# Side-chain swaps in a minibinder against a GIY-YIG nuclease

The target was a GIY-YIG nuclease family protein from Pseudomonadota.

Target sequence: MFEPDWVKNTQGGWLPLEAADLSNVTTEGVYLIWHGAYSLQDARGQNQTQLGRWVRVGQGIVKSRLEAHRLDPAILAYRRGDLYVTWAAVQAAHRDGVERYLGELLKPLVAERFPQAQPIPVRLPSAA

Starting binder sequence: MSKEEKELYAEFMRILNKMGKKKEAQANEENMDFIVKTMPPKERKKDAKKSVKLLKKAYKKAQ

Computed backbone of the complex, before any changes:
């Protein structure tokens, strides 16, 4: 199973979408947005049974995508506590498959039609 | 919830409806129980203020 290098803060926790320093982020790949104060270990892809929920799965130029999402009313509507974010570099040829896999598994609240690519299983982010 | 907290959420809902985001407004109402269960009142009020501020900024940018 592919293990993306999911970004964490320097303490092994997660970055808030609004406040994360994106100035040096050049990553092209996939990203995840969720709400609530709970850890992703508690969330393990079971967002209906967790204290928080997956809000968005996406791909592309991560800095550009996340900056746009900061002021996206569809994302902000699901704000319950801070929105948290992680991302990982994923080769362009694999992004559609990874996004489809994560979208089908996590069922985010802000869903777009996912790519028709064959799903590529990846390990979910886990808290330190 | 305090009167001020209720007013902040009402403002948030009003802006979402003005933007045509009815589905999102309904989802926000359904998750009120989550906020009450996960945040002390002082944190809820601070969080509500931040949410309204962010949504107002998003609304202004969309115009």
């Amino acid at each position: 199973m592919f293990e993306p290098d999911w970004v964490k803060n320097t303490q092994g926790g997660w970055l808030p979408l609004e406040a994360a320093d994106l100035s040096n982020v050049t990553t092209e790949g996939v990203y995840l947005i969720w709400h609530g104060a709970y850890s992703l270990q508690d969330a393990r892809g079971q967002n209906q049974t967790q204290l928080g929920r997956w809000v968005r799965v996406g791909q592309g130029i991560v800095k550009s995508r996340l900056e746009a999402h900061r002021l996206d009313p569809a994302i902000l509507a699901y704000r319950r506590g801070d929105l948290y974010v992680t991302w990982a570099a994923v080769q362009a040829a694999h992004r559609d498959g990874v996004e489809r896999y994560l979208g089908e598994l996590l069922k985010p609240l802000v869903a777009e039609r996912f790519p028709q690519a064959q799903p590529i299983p990846v390990r979910l982010p886990s808290a330190a | 919830m305090s009167k001020e907290e209720k007013e902040l959420y009402a403002e948030f809902m009003r802006i979402l409806n003005k933007m045509g985001k009815k589905k999102e407004a309904q989802a926000n109402e359904e998750n009120m129980d989550f906020i009450v269960k996960t945040m002390p009142p002082k944190e809820r009020k601070k969080d509500a203020k931040k949410s309204v501020k962010l949504l107002k900024k998003a609304y202004k940018k969309a115009q």

All structures and outcomes below are computed predictions, and none was checked by experiment.

## 1. Mutant D47Q

The D47Q swap, in the binder's third helix, left computed binding about the same. Asp47 had formed a salt bridge with target Arg79 and hydrogen-bonded to the backbone of target Gly81. Glutamine gave up both, but hydrogen-bonded to Arg79 and still lay against Gly81, suggesting that a neutral polar group could stand in for the charge. The starting design remained the incumbent, the best so far.

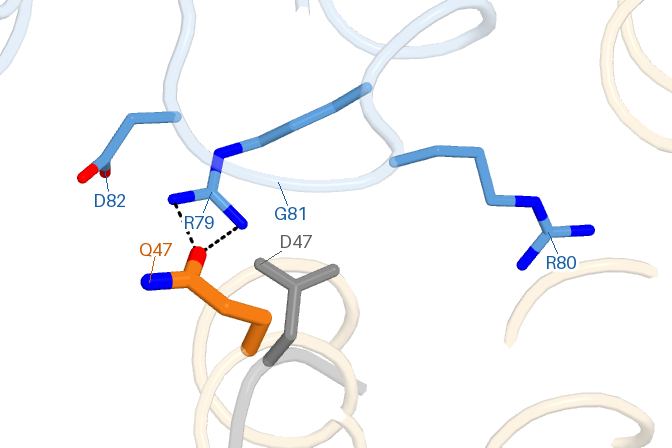
D47Q beside target Arg79, Arg80, Gly81 and Asp82, with the old side chain gray, the new one orange and target residues blue. These views use one predicted model apiece and draw its polar contacts as dashes; a bond that most other predictions lack is treated as absent in the text.

## 2. Mutant F34S

F34S, in the second helix, outperformed the incumbent in silico. Phe34 had rested against target His35, Leu51, Gly52 and Arg80, whereas serine made no lasting contact. Elsewhere, binder Lys21 reached target Ala74 and binder Leu55 reached target Leu76. Removing the bulky ring may have let the binder settle better against the helix bearing those target residues. This mutant became the incumbent.

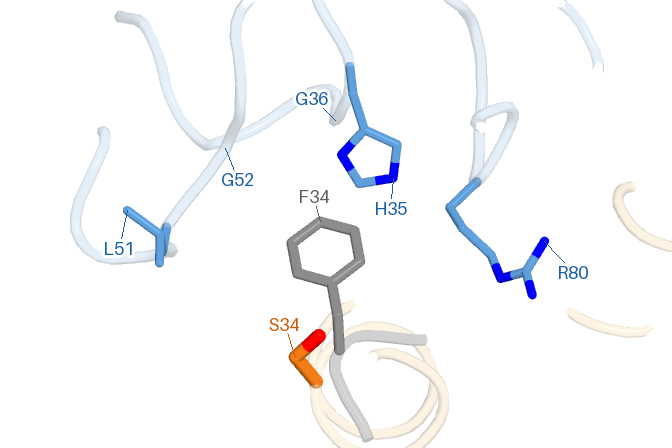
F34S with target His35, Leu51, Gly52 and Arg80.

## 3. Mutant L55F

L55F, in the third helix, was predicted to destabilize the complex severely. Like leucine, phenylalanine touched target Pro73 and Leu76. Although new contacts appeared elsewhere, binder Phe12 lost target Ala77, and binder Lys21 lost target Pro73 and Ala74. The larger ring probably wedged those neighbors away from the target.

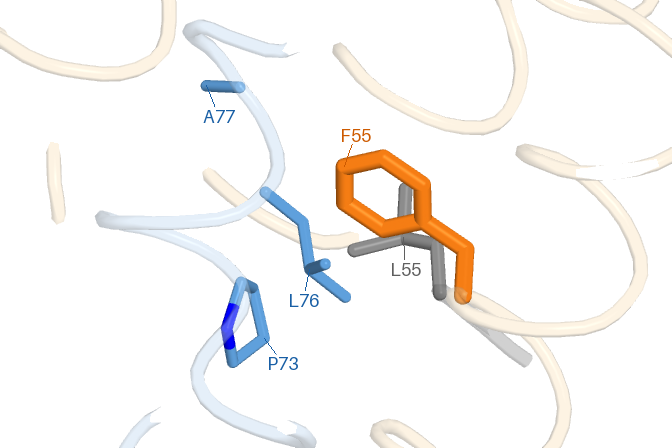
L55F with target Pro73, Leu76 and Ala77.

## 4. Mutant A58V

Computed binding went down with A58V, near the end of the third helix. Valine kept alanine's contact with target Leu71 and added target Leu76, but binder Leu54 came away from Leu76 and binder Lys57 from Leu71. The branched side chain seemed to gain contact at its neighbors' expense.

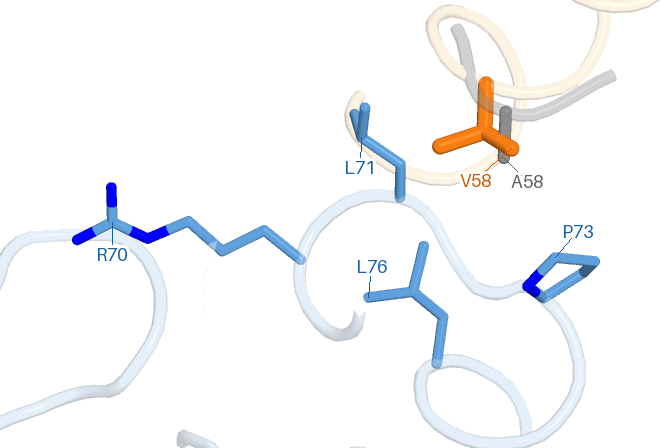
A58V with target Leu71, Pro73 and Leu76.

## 5. Mutant M32F

M32F, in the second helix, was predicted to make little difference. Met32 had only grazed target Arg80. Phenylalanine leaned on it more fully, and binder Ile35 picked up target His35, but the added contact brought no clear advantage and the incumbent stayed.

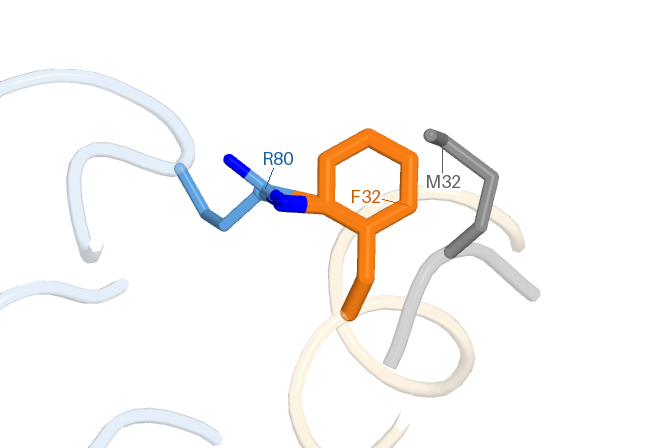
M32F beside target Arg80.

## 6. Mutant K50Y

The third-helix mutant K50Y underperformed in silico. Lys50 had formed a salt bridge with target Asp82 while lying against the similarly charged target Arg79. Tyrosine touched Arg79 and target Glu18 but could not form the bridge, and binder Leu54 lost Arg79 as other contacts shifted. The ion pair was probably worth more than relief from the nearby positive charge.

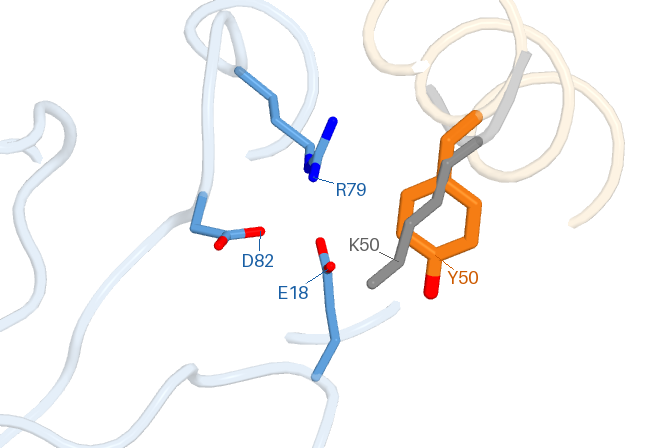
K50Y with target Glu18, Arg79 and Asp82.

## 7. Mutant L54N

With L54N, in the third helix, computed binding fell sharply. Leu54 had nestled among target Glu18, Leu76 and Arg79. The mutant could not be placed reliably on the target, so its contacts were unknown. A polar amide was plausibly a poor partner for Leu76 and the hydrocarbon portions of the charged side chains.

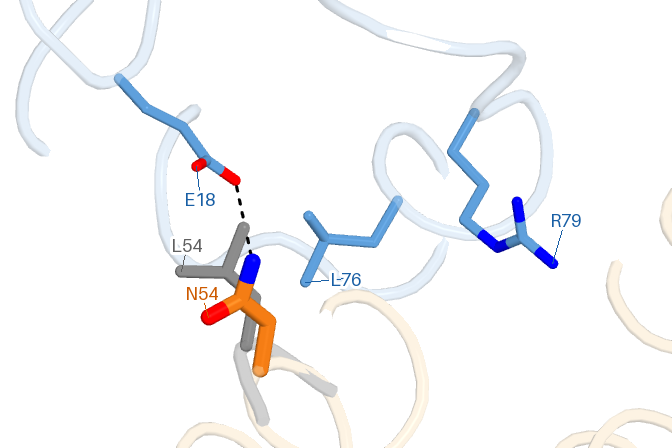
L54N with target Glu18, Leu76 and Arg79.

## 8. Mutant M32V

M32V performed on a par with the incumbent in silico. Valine lost methionine's faint contact with target Arg80, while binder Ala27 gained target Tyr78 and binder Lys21 lost target Ala74. With both a smaller and an aromatic side chain tolerated, this second-helix position appeared to contribute little.

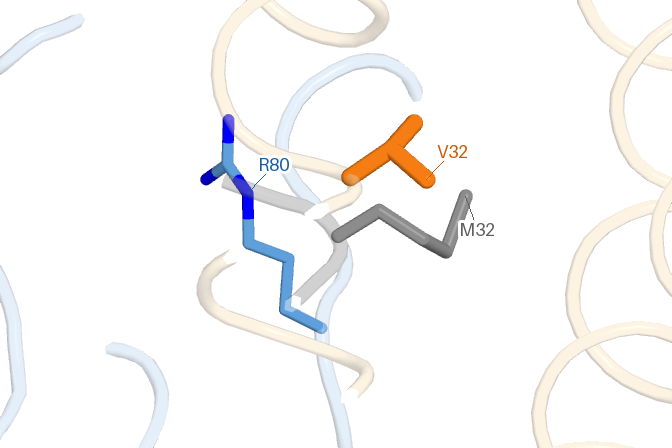
M32V near target Arg80.

## 9. Mutant S51H

S51H, in the third helix, was expected to hurt badly. Ser51 had hydrogen-bonded to target Arg79, which histidine merely pressed against. Surrounding contacts rearranged: binder Ser34 gained a hydrogen bond to target Arg80, but binder Leu16 lost target Ala77 and binder Glu24 lost target Tyr78. The ring was probably too large for a site suited to a small hydroxyl.

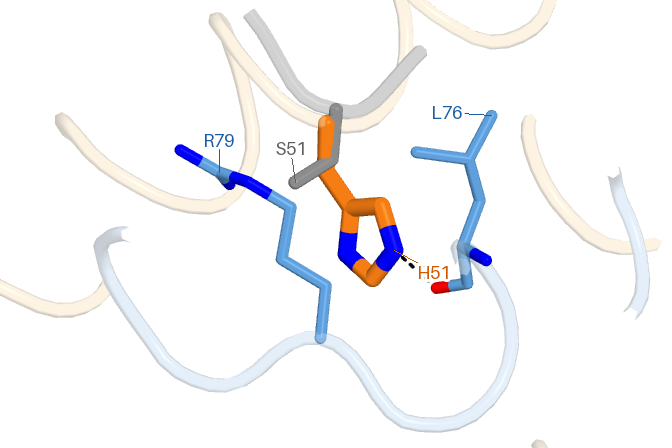
S51H with target Leu76 and Arg79.

## 10. Mutant N31E

Computed binding hardly moved with N31E, in the second helix. Asn31 had just brushed target Arg53, and glutamate formed a salt bridge with it. The swap was not kept. An ion pair at the edge of an interface may do little more than repay the cost of shedding water.

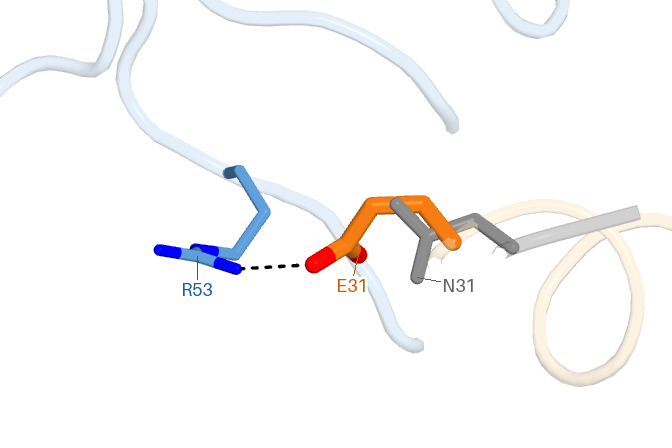
N31E beside target Arg53.

## 11. Mutant N28L

N28L, in the second helix, was predicted to stabilize the complex greatly. In the incumbent, Asn28 had hydrogen-bonded to the backbone of target Ala77, a residue that leucine only skimmed. Binder Phe12 gained target Leu76, and binder Glu24 moved from Ala77 to target Pro73 and Ala74, while binder Leu16 lost Ala77.

Leucine's own contact was too slight to explain the gain. Releasing the asparagine's hydrogen bond may instead have allowed a better overall fit. The mutant, carrying F34S+N28L, became the incumbent.

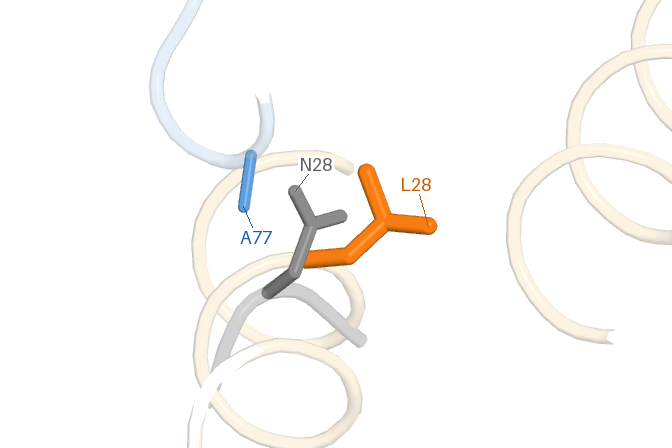
N28L beside target Ala77, with the old binder laid onto the new pose.

## 12. Mutant L55Y

L55Y underperformed the new incumbent by a wide margin in silico. Tyrosine kept only a tenuous hold on target Pro73 and Leu76, where leucine had sat snugly. As with phenylalanine, binder Phe12 lost target Ala77 and binder Lys21 lost Pro73. The shared pattern suggested that this third-helix site lacked room for an aromatic ring.

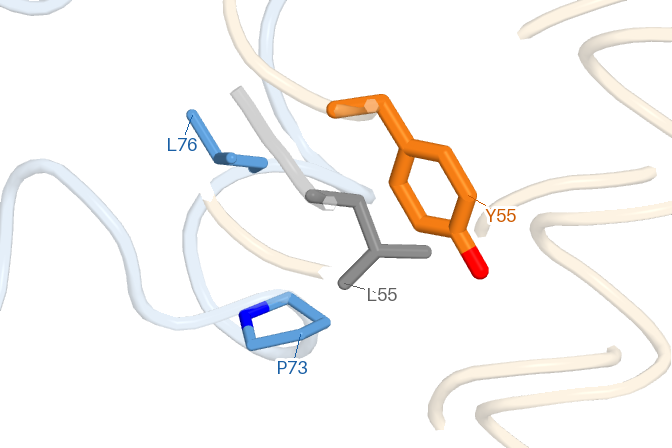
L55Y with target Pro73 and Leu76.

## 13. Mutant F12Y

F12Y, in the first helix, was expected neither to help nor to hurt. Phe12 had lain against target Leu76 and Ala77. Tyrosine hydrogen-bonded to the Leu76 backbone instead, and binder Leu55 lost its contact with that residue. The polar gain and nonpolar losses apparently balanced, and Phe12 was retained.

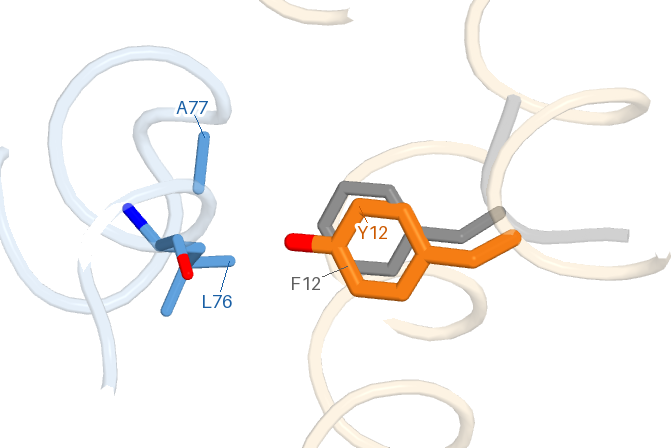
F12Y with target Leu76 and Ala77.

## 14. Mutant D47A

Computed binding dropped steeply with D47A. Alanine preserved the backbone hydrogen bond to target Arg79, but lost the salt bridge and all contact with target Gly81. Binder Lys50 also lost its bridge to target Asp82, and binder Thr38 left target Arg80. Given the earlier tolerance of glutamine, the likely deficit was a side chain able to hydrogen-bond with Arg79.

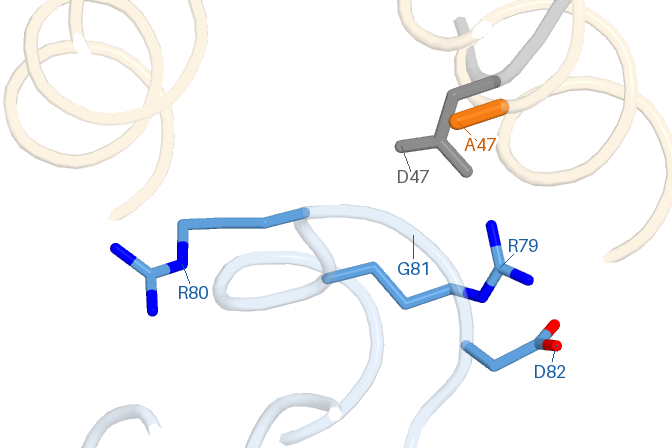
D47A with target Arg79, Arg80, Gly81 and Asp82.

## 15. Mutant D47K

D47K was predicted to be strongly destabilizing. No dependable bound arrangement emerged, so new contacts could not be read. Aspartate had paired with target Arg79, whereas lysine would bring a positive charge toward it. Unlike aspartate or glutamine, its side chain also could not accept a hydrogen bond from the arginine, which probably added to the penalty.

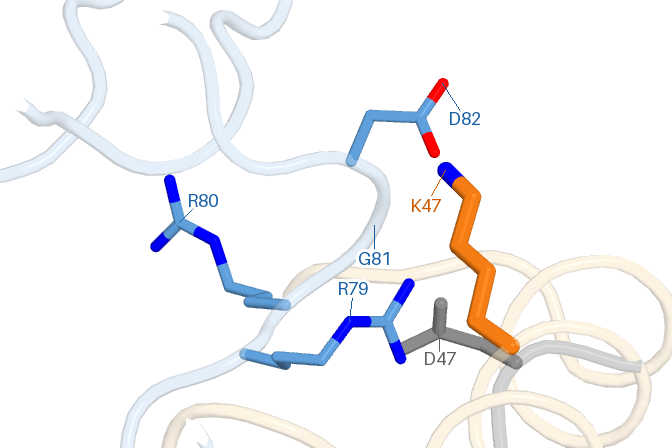
D47K laid onto the earlier design's pose, with target Arg79, Arg80, Gly81 and Asp82.

## 16. Mutant A25E

The second-helix swap A25E left computed binding essentially unchanged. Neither alanine nor glutamate made a persistent contact with the target, so the added charge presumably had nothing there to attract or repel.

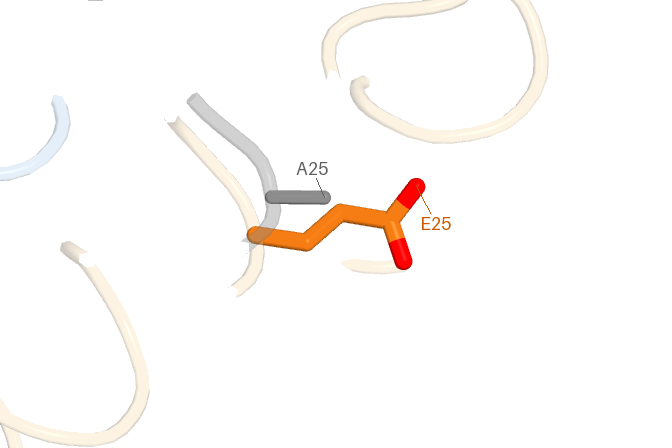
A25E, with no target residue close enough to be drawn.

## 17. Mutant L28H

L28H roughly matched the incumbent in silico and was not adopted. Histidine, like leucine, made only glancing contact with target Ala77. That such different side chains were interchangeable supported the idea that the earlier gain came from removing asparagine, rather than from leucine's hydrophobicity.

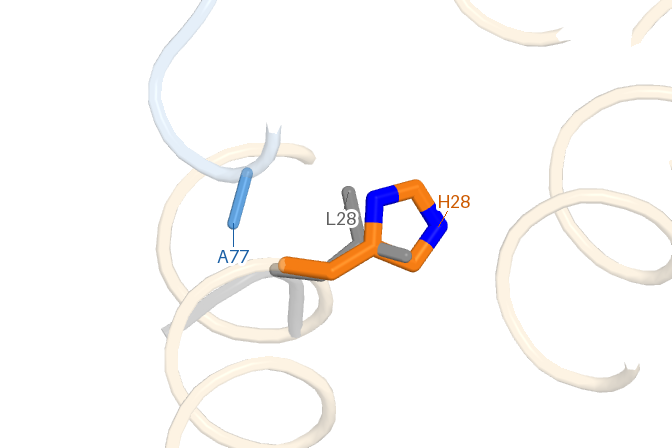
L28H beside target Ala77.

## 18. Mutant L54T

L54T had no clear effect on computed binding, and the incumbent stayed. Threonine kept leucine's contact with target Leu76 but no longer reached target Glu18 or Arg79, and binder Leu55 lost Leu76. Threonine has a methyl group that asparagine lacks, so a modest nonpolar surface facing Leu76 may have sufficed, although the two swaps were made in different incumbents.

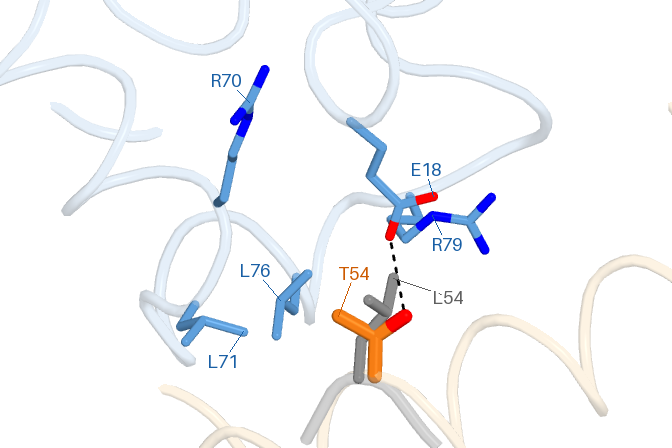
L54T with target Glu18, Leu71, Leu76 and Arg79.

## The resulting design and the target's preferences

The best design was F34S+N28L, which far outperformed the starting binder in silico and had a confidently predicted interface.

Final binder sequence: MSKEEKELYAEFMRILNKMGKKKEAQALEENMDSIVKTMPPKERKKDAKKSVKLLKKAYKKAQ

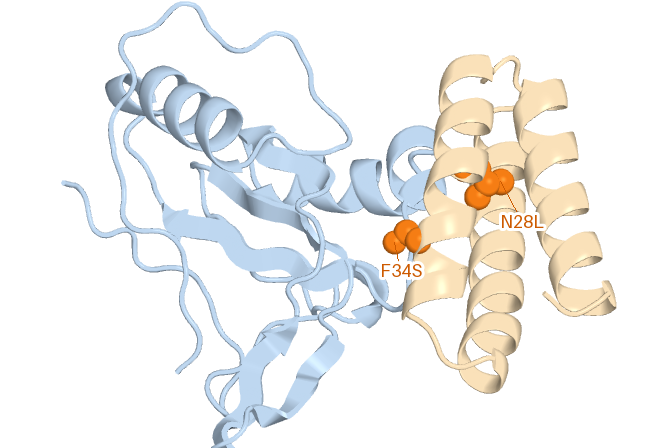
The whole final complex, with the target pale blue, the binder pale orange and the side chains of Leu28 and Ser34 as orange spheres.

The predictions favored a polar grip on the target's loop from Arg79 to Asp82, supplied mainly by the binder's third helix. Binder position 47 suited a hydrogen-bond acceptor for Arg79, either aspartate or glutamine, while alanine and lysine were heavily penalized. The small Ser51 hydrogen-bonded to the same arginine and was much preferred to histidine. Lys50, paired with Asp82, was preferred to tyrosine.

Against the target's helical patch of Leu71, Pro73, Leu76 and Ala77, the predictions favored closely fitting, largely nonpolar side chains. These were leucine or threonine at binder position 54, leucine at 55, alanine at 58, and phenylalanine or tyrosine at 12. The choices to avoid were asparagine at 54, aromatic rings at 55 and valine at 58.

In the binder's second helix, the predictions favored serine over phenylalanine at 34, and leucine or histidine in place of asparagine at 28. Ser34 hydrogen-bonded to target Arg80 in the final model, but both retained swaps had initially reduced direct contact, and probably helped by letting the rest of the binder sit better. The swaps tried at 25, 31 and 32 offered no predicted benefit, even when they added a salt bridge or extra packing.